Biochemist: How does a binder grip a site that combines an exposed strand edge, which needs backbone hydrogen bonds, with hydrophobic and charged side chains? The target is the acyl-CoA thioester hydrolase YbgC, and the design is a 94-residue minibinder.

The target sequence is: MSQPTSAESTLSVRVYYEDTDAGGVVFYANYLKFFERARTEWLRGLGVDQSRLAREDKRLFVVQGLDMAYRRPARLDDLLTIRSRVTRLGRASIHFAQRAERDGELLAEGQIQVCCVDSERMRPAGLPDFLRALLEFTQE

The starting binder is: MSENFERAAREFEAVEGRYEADNYRLRLSARVEEDEDGEPYLLLVMELVDKRDGDALVSEFRFETPNKFAILGFLLSLLDVAEELLEFVEEAAQ

A model of the two together, with the target as the first chain:
């Protein structure tokens, strides 16, 4: 299913034991995993098969820049809402604003620059044509 | 007042040498900064550079926290990220 063209996408994440330290608090790095999962589901909803892109087109999406602010911990069994919005589309890049919330309370937020790269040298390559066209259509 | 942050910054930078591989390495830097209200926060910066290309910058990761009571967990989490990142890019270079 395609994502709404003007709205945030959301992903619900239940915090499991594996996401926490011995004290039951989410390790800050796990917010990165939650955000990455949300971006992957965003792309999947647009028809992007990243395994196929890597295999057939030698293209990967990698984080080229990331700014994260960590404000409050999450705990075991919290239900988090990961909110994601595309803020900028470049020739080879997609910029996301992402937030993790619990009951409307902001826990962490970030600005993430994702770049489509050639998998052999990790150099910028253009977004696949179908994706660029789709994102440009939805951004208008 | 930000002594815990400054210790954490020194410890982060001190382990930089552990994050060098065949094709890539990490540069680690850290500093204590102040927000608009003058309250301190810790900024940790991780830069992935390509050794084959004159240490050209590939990716930059900046992590901020104002929470001075959870610094060790913050550091350990970021060092796990550093290790995973380096492993990923070296495997992709095979």
């Amino acid at each position: 299913m395609s994502q709404p063209t003007s709205a945030e996408s959301t992903l619900s994440v239940r915090v499991y034991y594996e996401d926490t330290d011995a004290g039951g608090v989410v390790f800050y790095a796990n917010y990165l995993k939650f955000f990455e999962r949300a971006r992957t589901e965003w792309l999947r909803g647009l028809g992007v098969d990243q395994s196929r892109l890597a295999r057939e087109d030698k293209r990967l999406f990698v984080v080229q820049g990331l700014d994260m602010a960590y404000r409050r911990p999450a705990r075991l069994d919290d239900l988090l809402t990961i909110r994601s919005r595309v803020t900028r589309l470049g020739r080879a890049s997609i910029h996301f604003a992402q937030r993790a919330e619990r009951d409307g309370e902001l826990l962490a937020e970030g600005q993430i620059q994702v770049c489509c790269v050639d998998s052999e040298r990790m150099r910028p390559a253009g977004l696949p044509d179908f994706l660029r066209a789709l994102l440009e259509f939805t951004q208008e | 007042m930000s002594e815990n942050f400054e210790r954490a910054a020194r410890e982060f930078e001190a382990v930089e040498g552990r994050y060098e591989a065949d094709n890539y390495r990490l540069r680690l830097s850290a500093r204590v900064e102040e927000d608009e209200d003058g309250e301190p926060y810790l900024l940790l910066v991780m830069e992935l550079v390509d050794k084959r290309d004159g240490d050209a910058l590939v990716s930059e990761f900046r992590f901020e926290t104002p929470n001075k009571f959870a610094i060790l967990g913050f550091l350990l989490s970021l060092l796990d990220v550093a290790e995973e990142l380096l492993e990923f890019v070296e495997e992709a270079a095979q």

Structural biologist: The binder lays its third strand along target residues Gln64 to Tyr70, while its second helix covers target Tyr28, Ala29 and Leu32. All the structures and outcomes here are computed predictions, untested by experiment.

Biochemist: Does changing the binder by Glu64Asp and Val89Ala leave it binding better or worse?

Structural biologist: Worse, by prediction. Binder Glu64 pairs with the backbone of target Met68 and Tyr70 but sits near the like-charged target Asp67, and aspartate keeps that charge. Binder Val89 only grazes target Met122. The mutant cannot be placed reliably, so I can't single out either change.

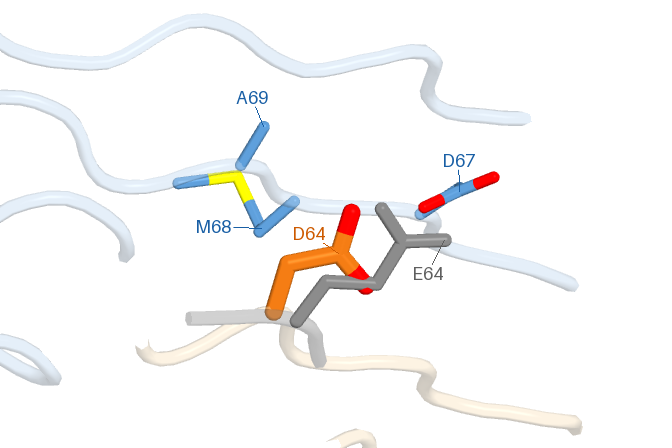
Glu64Asp near target Asp67, Met68 and Ala69, with the old side chain gray, the new one orange and target residues blue. Here and below, any dashes link polar atoms that lie close in one sampled model; a bond that most other predictions lack is treated as absent in the text.

Biochemist: How does Glu64Arg affect recognition of the target?

Structural biologist: Predicted recognition improves. Arginine keeps the backbone bonds, forms a salt bridge with target Asp67 and rests against target Ala69, though binder Ser77 loses a hydrogen bond. Relief of charge repulsion is a likely reason. This becomes the best design so far, and we build on it.

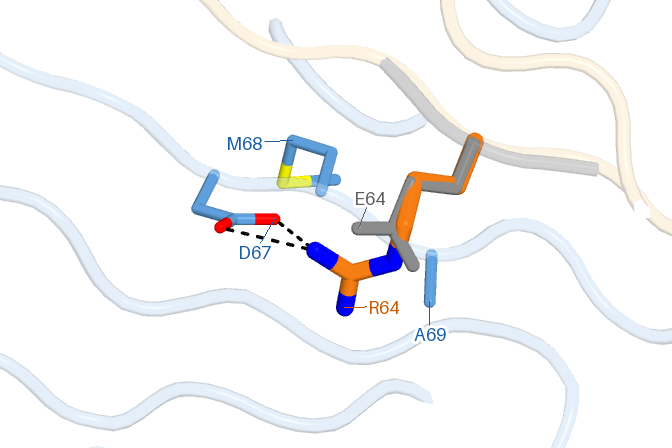
Glu64Arg beside target Asp67, Met68 and Ala69.

Biochemist: Does the mutant with Arg62Glu and Ala92Glu enhance binding?

Structural biologist: No, it sharply reduces predicted binding. Binder Arg62 makes a salt bridge with target Asp67, and binder Ala92 lies near target Glu120. Both new glutamates could therefore meet repulsion, but with no reliable model of this complex, that remains an inference.

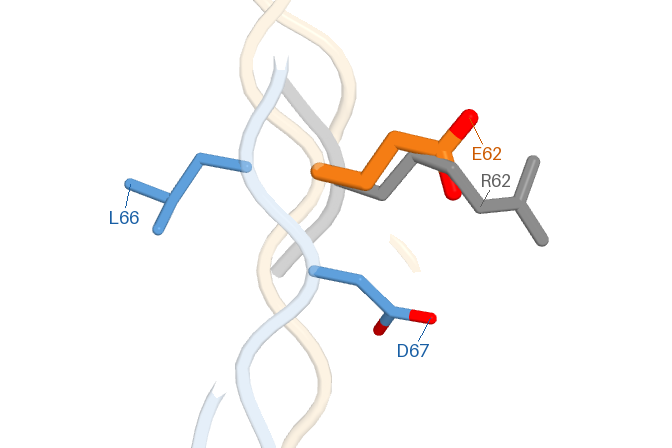
Arg62Glu with target Leu66 and Asp67.

Biochemist: Tell me whether Phe74Gln binds better or worse than the best design so far.

Structural biologist: Better, the prediction says. On the second helix, phenylalanine lies against target Tyr28 and Tyr70. Glutamine instead contacts target Phe27 and Tyr28 and hydrogen-bonds to the latter's backbone, which a phenyl ring cannot do. Binder Thr65 also gains contact with that tyrosine, although some helix contacts go. Gln74 is carried forward with Arg64.

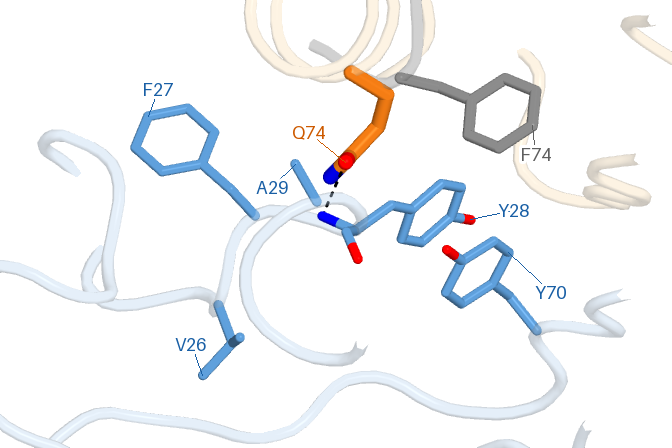
Phe74Gln among target Val26, Phe27, Tyr28, Ala29 and Tyr70.

Biochemist: Help me understand what Phe88Trp does to recognition.

Structural biologist: It looks essentially the same in the model. Late in the second helix, phenylalanine touches target Met122, and the larger indole reaches target Val62 too. The extra contact brings no clear benefit, so phenylalanine stays.

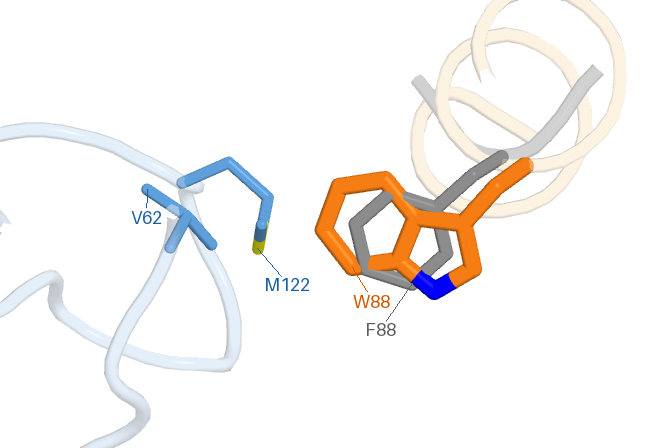
Phe88Trp beside target Val62 and Met122.

Biochemist: Do Arg62Met and Phe88His together enhance binding?

Structural biologist: No, predicted binding is about unaltered, and neither is kept. Methionine preserves the backbone bonds to target Leu66 and Met68 and still leans on target Asp67, without the salt bridge. Histidine only brushes target Met122. That bridge seems dispensable, at least in this pairing.

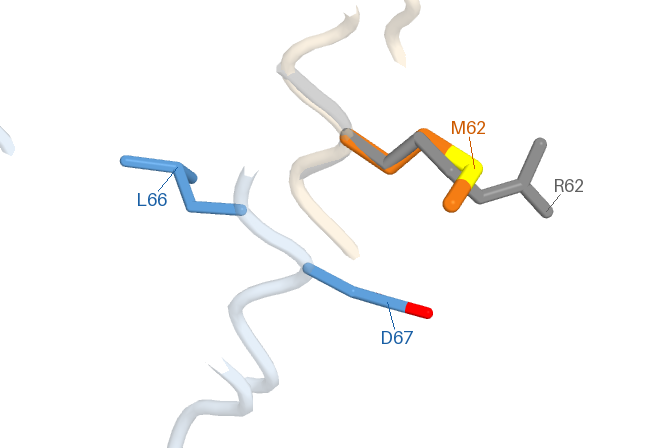
Arg62Met next to target Leu66 and Asp67.

Biochemist: Is binding better or worse with Glu60Asp?

Structural biologist: Neither; computed binding is about equal. Both residues pair with target Gln64 and Leu66 through the backbone, which may be why shortening the side chain matters little. Binder Arg62 loses its salt bridge, again without evident cost. Glutamate stays.

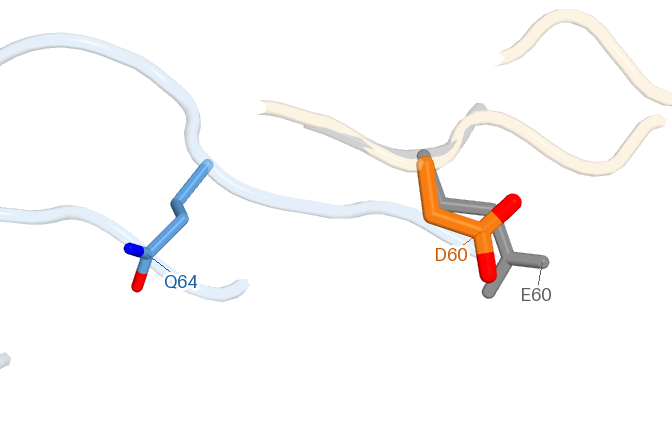
Glu60Asp alongside target Gln64.

Biochemist: What is the effect of Gln74Met on recognition?

Structural biologist: Recognition is predicted to suffer. Methionine touches target Tyr70, giving up glutamine's contacts with target Phe27 and Tyr28 and its hydrogen bond. With both phenylalanine and methionine behind glutamine, I infer that this spot favors a side chain able to bond to the target's backbone.

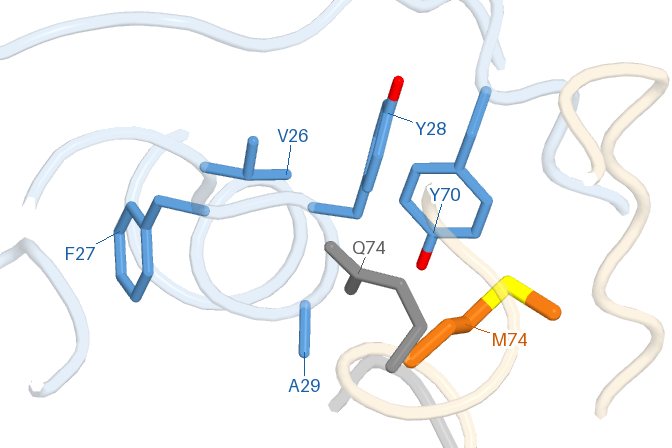
Gln74Met among target Val26, Phe27, Tyr28, Ala29 and Tyr70.

Biochemist: Does the Val58Asn mutant strengthen binding?

Structural biologist: No, it reduces modelled binding. Valine, on the third strand, scarcely reaches target Gln64, whereas asparagine gains a backbone hydrogen bond there. But binder Gln74 loses its hold on target Tyr28, and binder Arg62 its salt bridge. Those losses may outweigh both the local gain and new salt bridges to target Arg121.

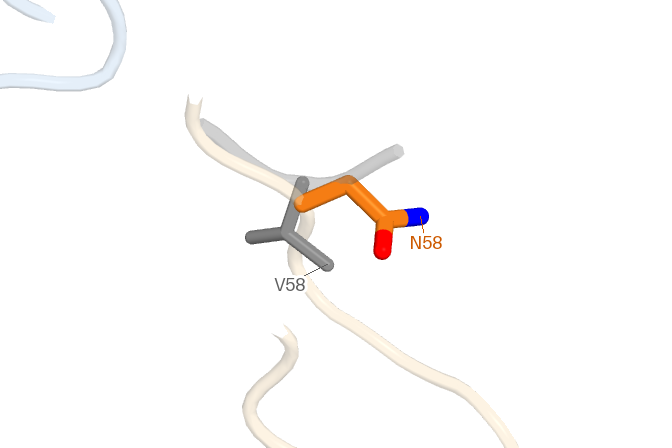
Val58Asn, with no target residue close enough to be drawn.

Biochemist: Tell me whether Phe63Ser leaves binding better or worse.

Structural biologist: Far worse, by prediction. From the third strand, phenylalanine nestles among target Leu32, Leu66, Met68 and Tyr70. Small, polar serine only skims the last two, probably leaving that hydrophobic pocket unfilled. Binder Thr65 and Gln74 also let go of target Tyr28.

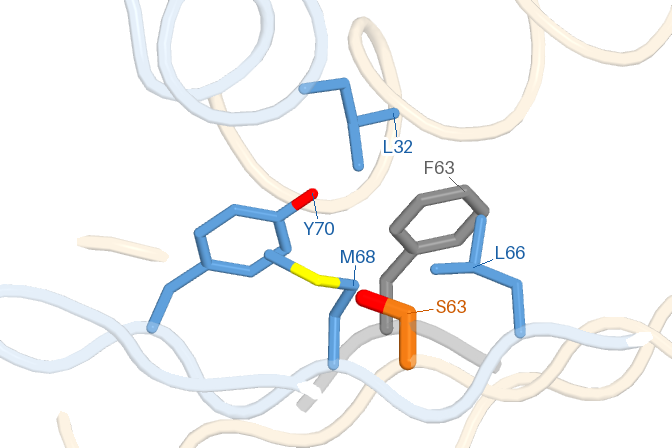
Phe63Ser amid target Leu32, Leu66, Met68 and Tyr70.

Biochemist: I wonder how Arg64Val affects recognition.

Structural biologist: Predicted recognition is essentially the same. Valine keeps the backbone bonds but loses the salt bridge to target Asp67 and the contact with target Ala69. This suggests that arginine's advantage over glutamate comes mostly from removing a negative charge. Arginine remains in place.

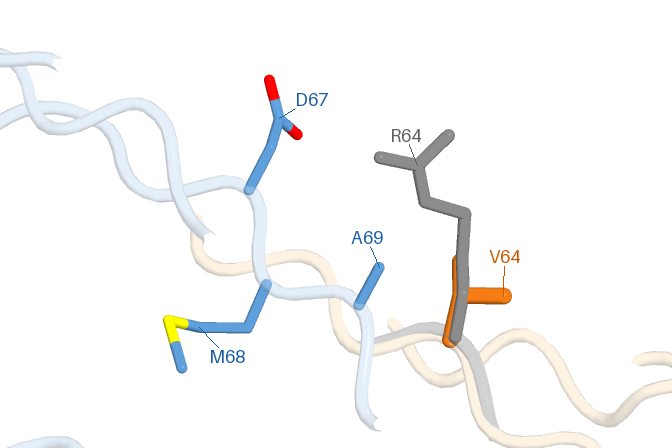
Arg64Val near target Asp67, Met68 and Ala69.

Biochemist: Does Ser77Leu enhance binding?

Structural biologist: No, binding is expected to fall. Serine, on the second helix, touches target Phe27. Leucine adds target Ala29, but binder Val81 loses contact with target Leu32. The added bulk may prop the helix away from the surface.

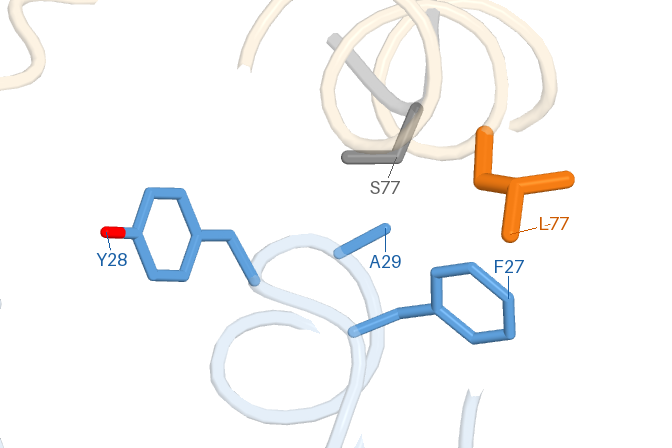
Ser77Leu facing target Phe27, Tyr28 and Ala29.

Biochemist: And is Ser77Ala better or worse?

Structural biologist: Neither; predicted binding looks about equal. Alanine meets target Phe27 as serine does, so small size seems to matter more than the hydroxyl. Serine is retained.

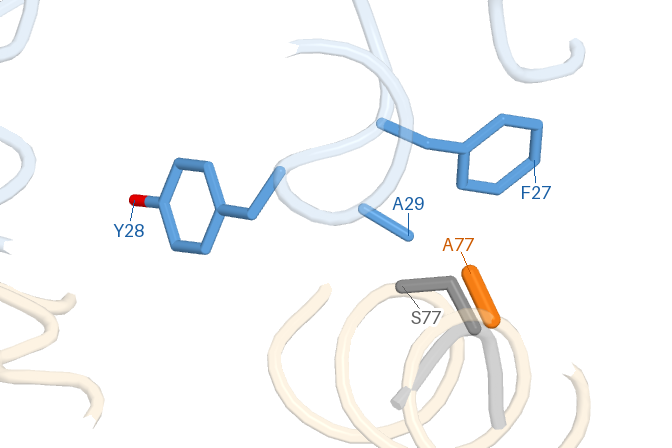
Ser77Ala facing target Phe27, Tyr28 and Ala29.

Biochemist: What do Glu60Arg and Phe61Met together do to recognition?

Structural biologist: It is essentially unchanged in the model. Arginine keeps the backbone bonds to target Gln64 and Leu66 despite the reversed charge. Phenylalanine covers target Val63 and Leu66, and methionine only the latter. The pair is tolerated, though their effects could offset each other, and neither is kept.

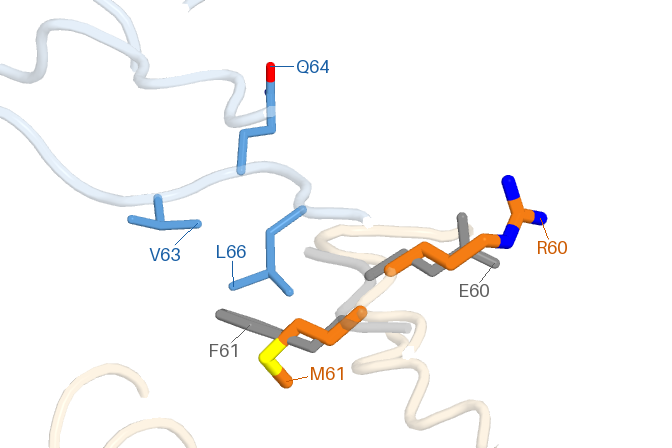
Glu60Arg and Phe61Met with target Val63, Gln64 and Leu66.

Biochemist: Does the mutant with Phe61His and Val81Tyr enhance binding?

Structural biologist: Yes, it greatly enhances predicted binding. Histidine keeps phenylalanine's contacts with target Val63 and Leu66. Tyrosine rests on target Leu32, where valine also touches target Ala29, and binder Gln74 gains a hydrogen bond to the backbone of target Val26. That bond also appears in mutants with no gain, so the contacts don't explain so large an effect. Neither change can take sole credit, and both join the best design so far.

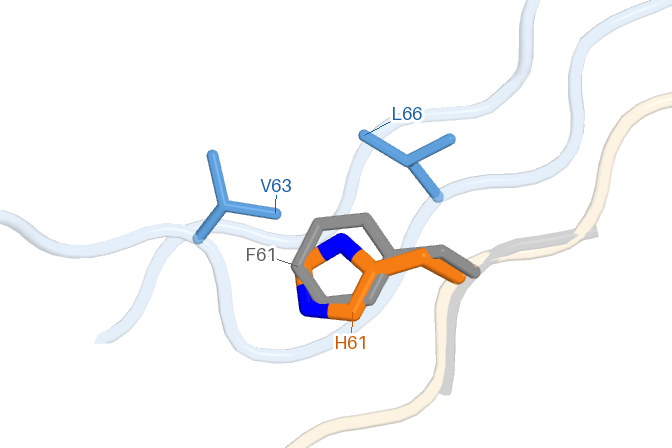
Phe61His against target Val63 and Leu66.

Biochemist: Against that design, is Leu78Asp better or worse?

Structural biologist: Far worse in predicted binding. Leucine, on the second helix, sits against target Tyr28, while aspartate hardly reaches target Ala29 and Tyr70. Binder Phe63 loses contact with target Met68, and binder Thr65 and Gln74 each lose a hydrogen bond. A carboxylate is probably costly in such nonpolar surroundings.

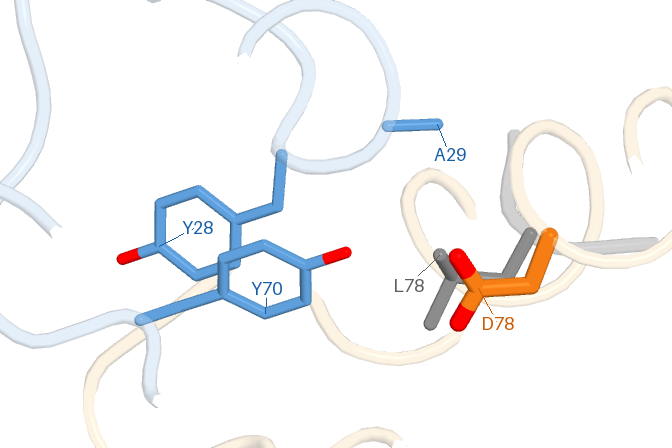
Leu78Asp near target Tyr28, Ala29 and Tyr70.

Biochemist: How does recognition respond to Glu60Leu?

Structural biologist: Predicted recognition suffers badly. The backbone bonds to target Gln64 and Leu66 persist, binder Thr65 loses its hydrogen bond to target Tyr28, and binder Asp53 gains a salt bridge with target Arg123. That hardly accounts for the size of the drop. Aspartate and arginine are tolerated here, albeit in other sequence contexts, so the position may prefer a polar side chain.

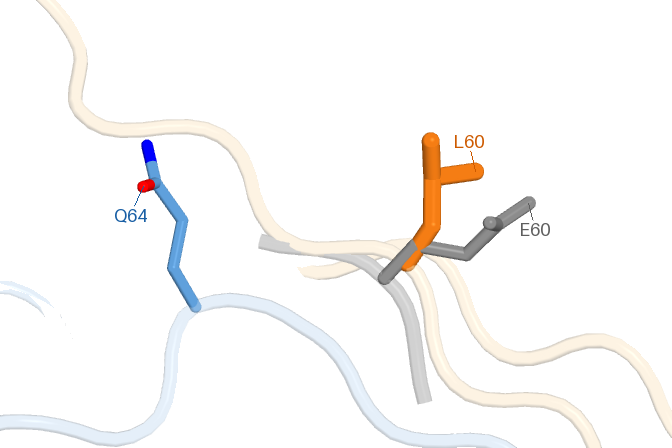
Glu60Leu alongside target Gln64.

Biochemist: Which design comes out best overall?

Structural biologist: The one carrying Phe61His, Glu64Arg, Phe74Gln and Val81Tyr, which is predicted to bind far better than the start, with a confidently modelled interface.

Its sequence is: MSENFERAAREFEAVEGRYEADNYRLRLSARVEEDEDGEPYLLLVMELVDKRDGDALVSEHRFRTPNKFAILGQLLSLLDYAEELLEFVEEAAQ

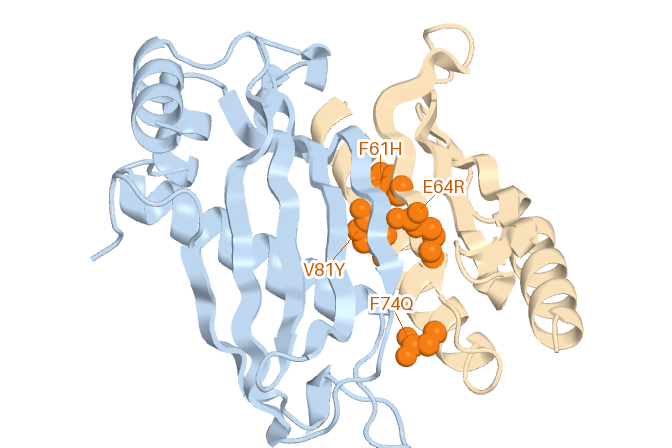
The whole final complex, with the target pale blue, the binder pale orange and side chains that differ from the start as orange spheres.

Biochemist: So what does this target want from a binder?

Structural biologist: The predictions favor a strand that pairs with the target's edge through the backbone of binder positions 60, 62 and 64, with a large hydrophobic residue, Phe63, filling the adjacent pocket. On the binder's helix, they favor glutamine at 74 to bond to the target's backbone, a small residue at 77 and nonpolar leucine at 78 against target Tyr28. Binder His61 and Tyr81 are favored as a pair, over target Val63, Leu66 and Leu32.

They argue against acidic residues near target Asp67, most clearly at binder position 64 and probably at 62, although neutral side chains appear to serve about as well as arginine. They also disfavor leucine at binder position 60, asparagine at 58, a small polar residue at 63, hydrophobic residues at 74, bulk at 77 and a negative charge at 78.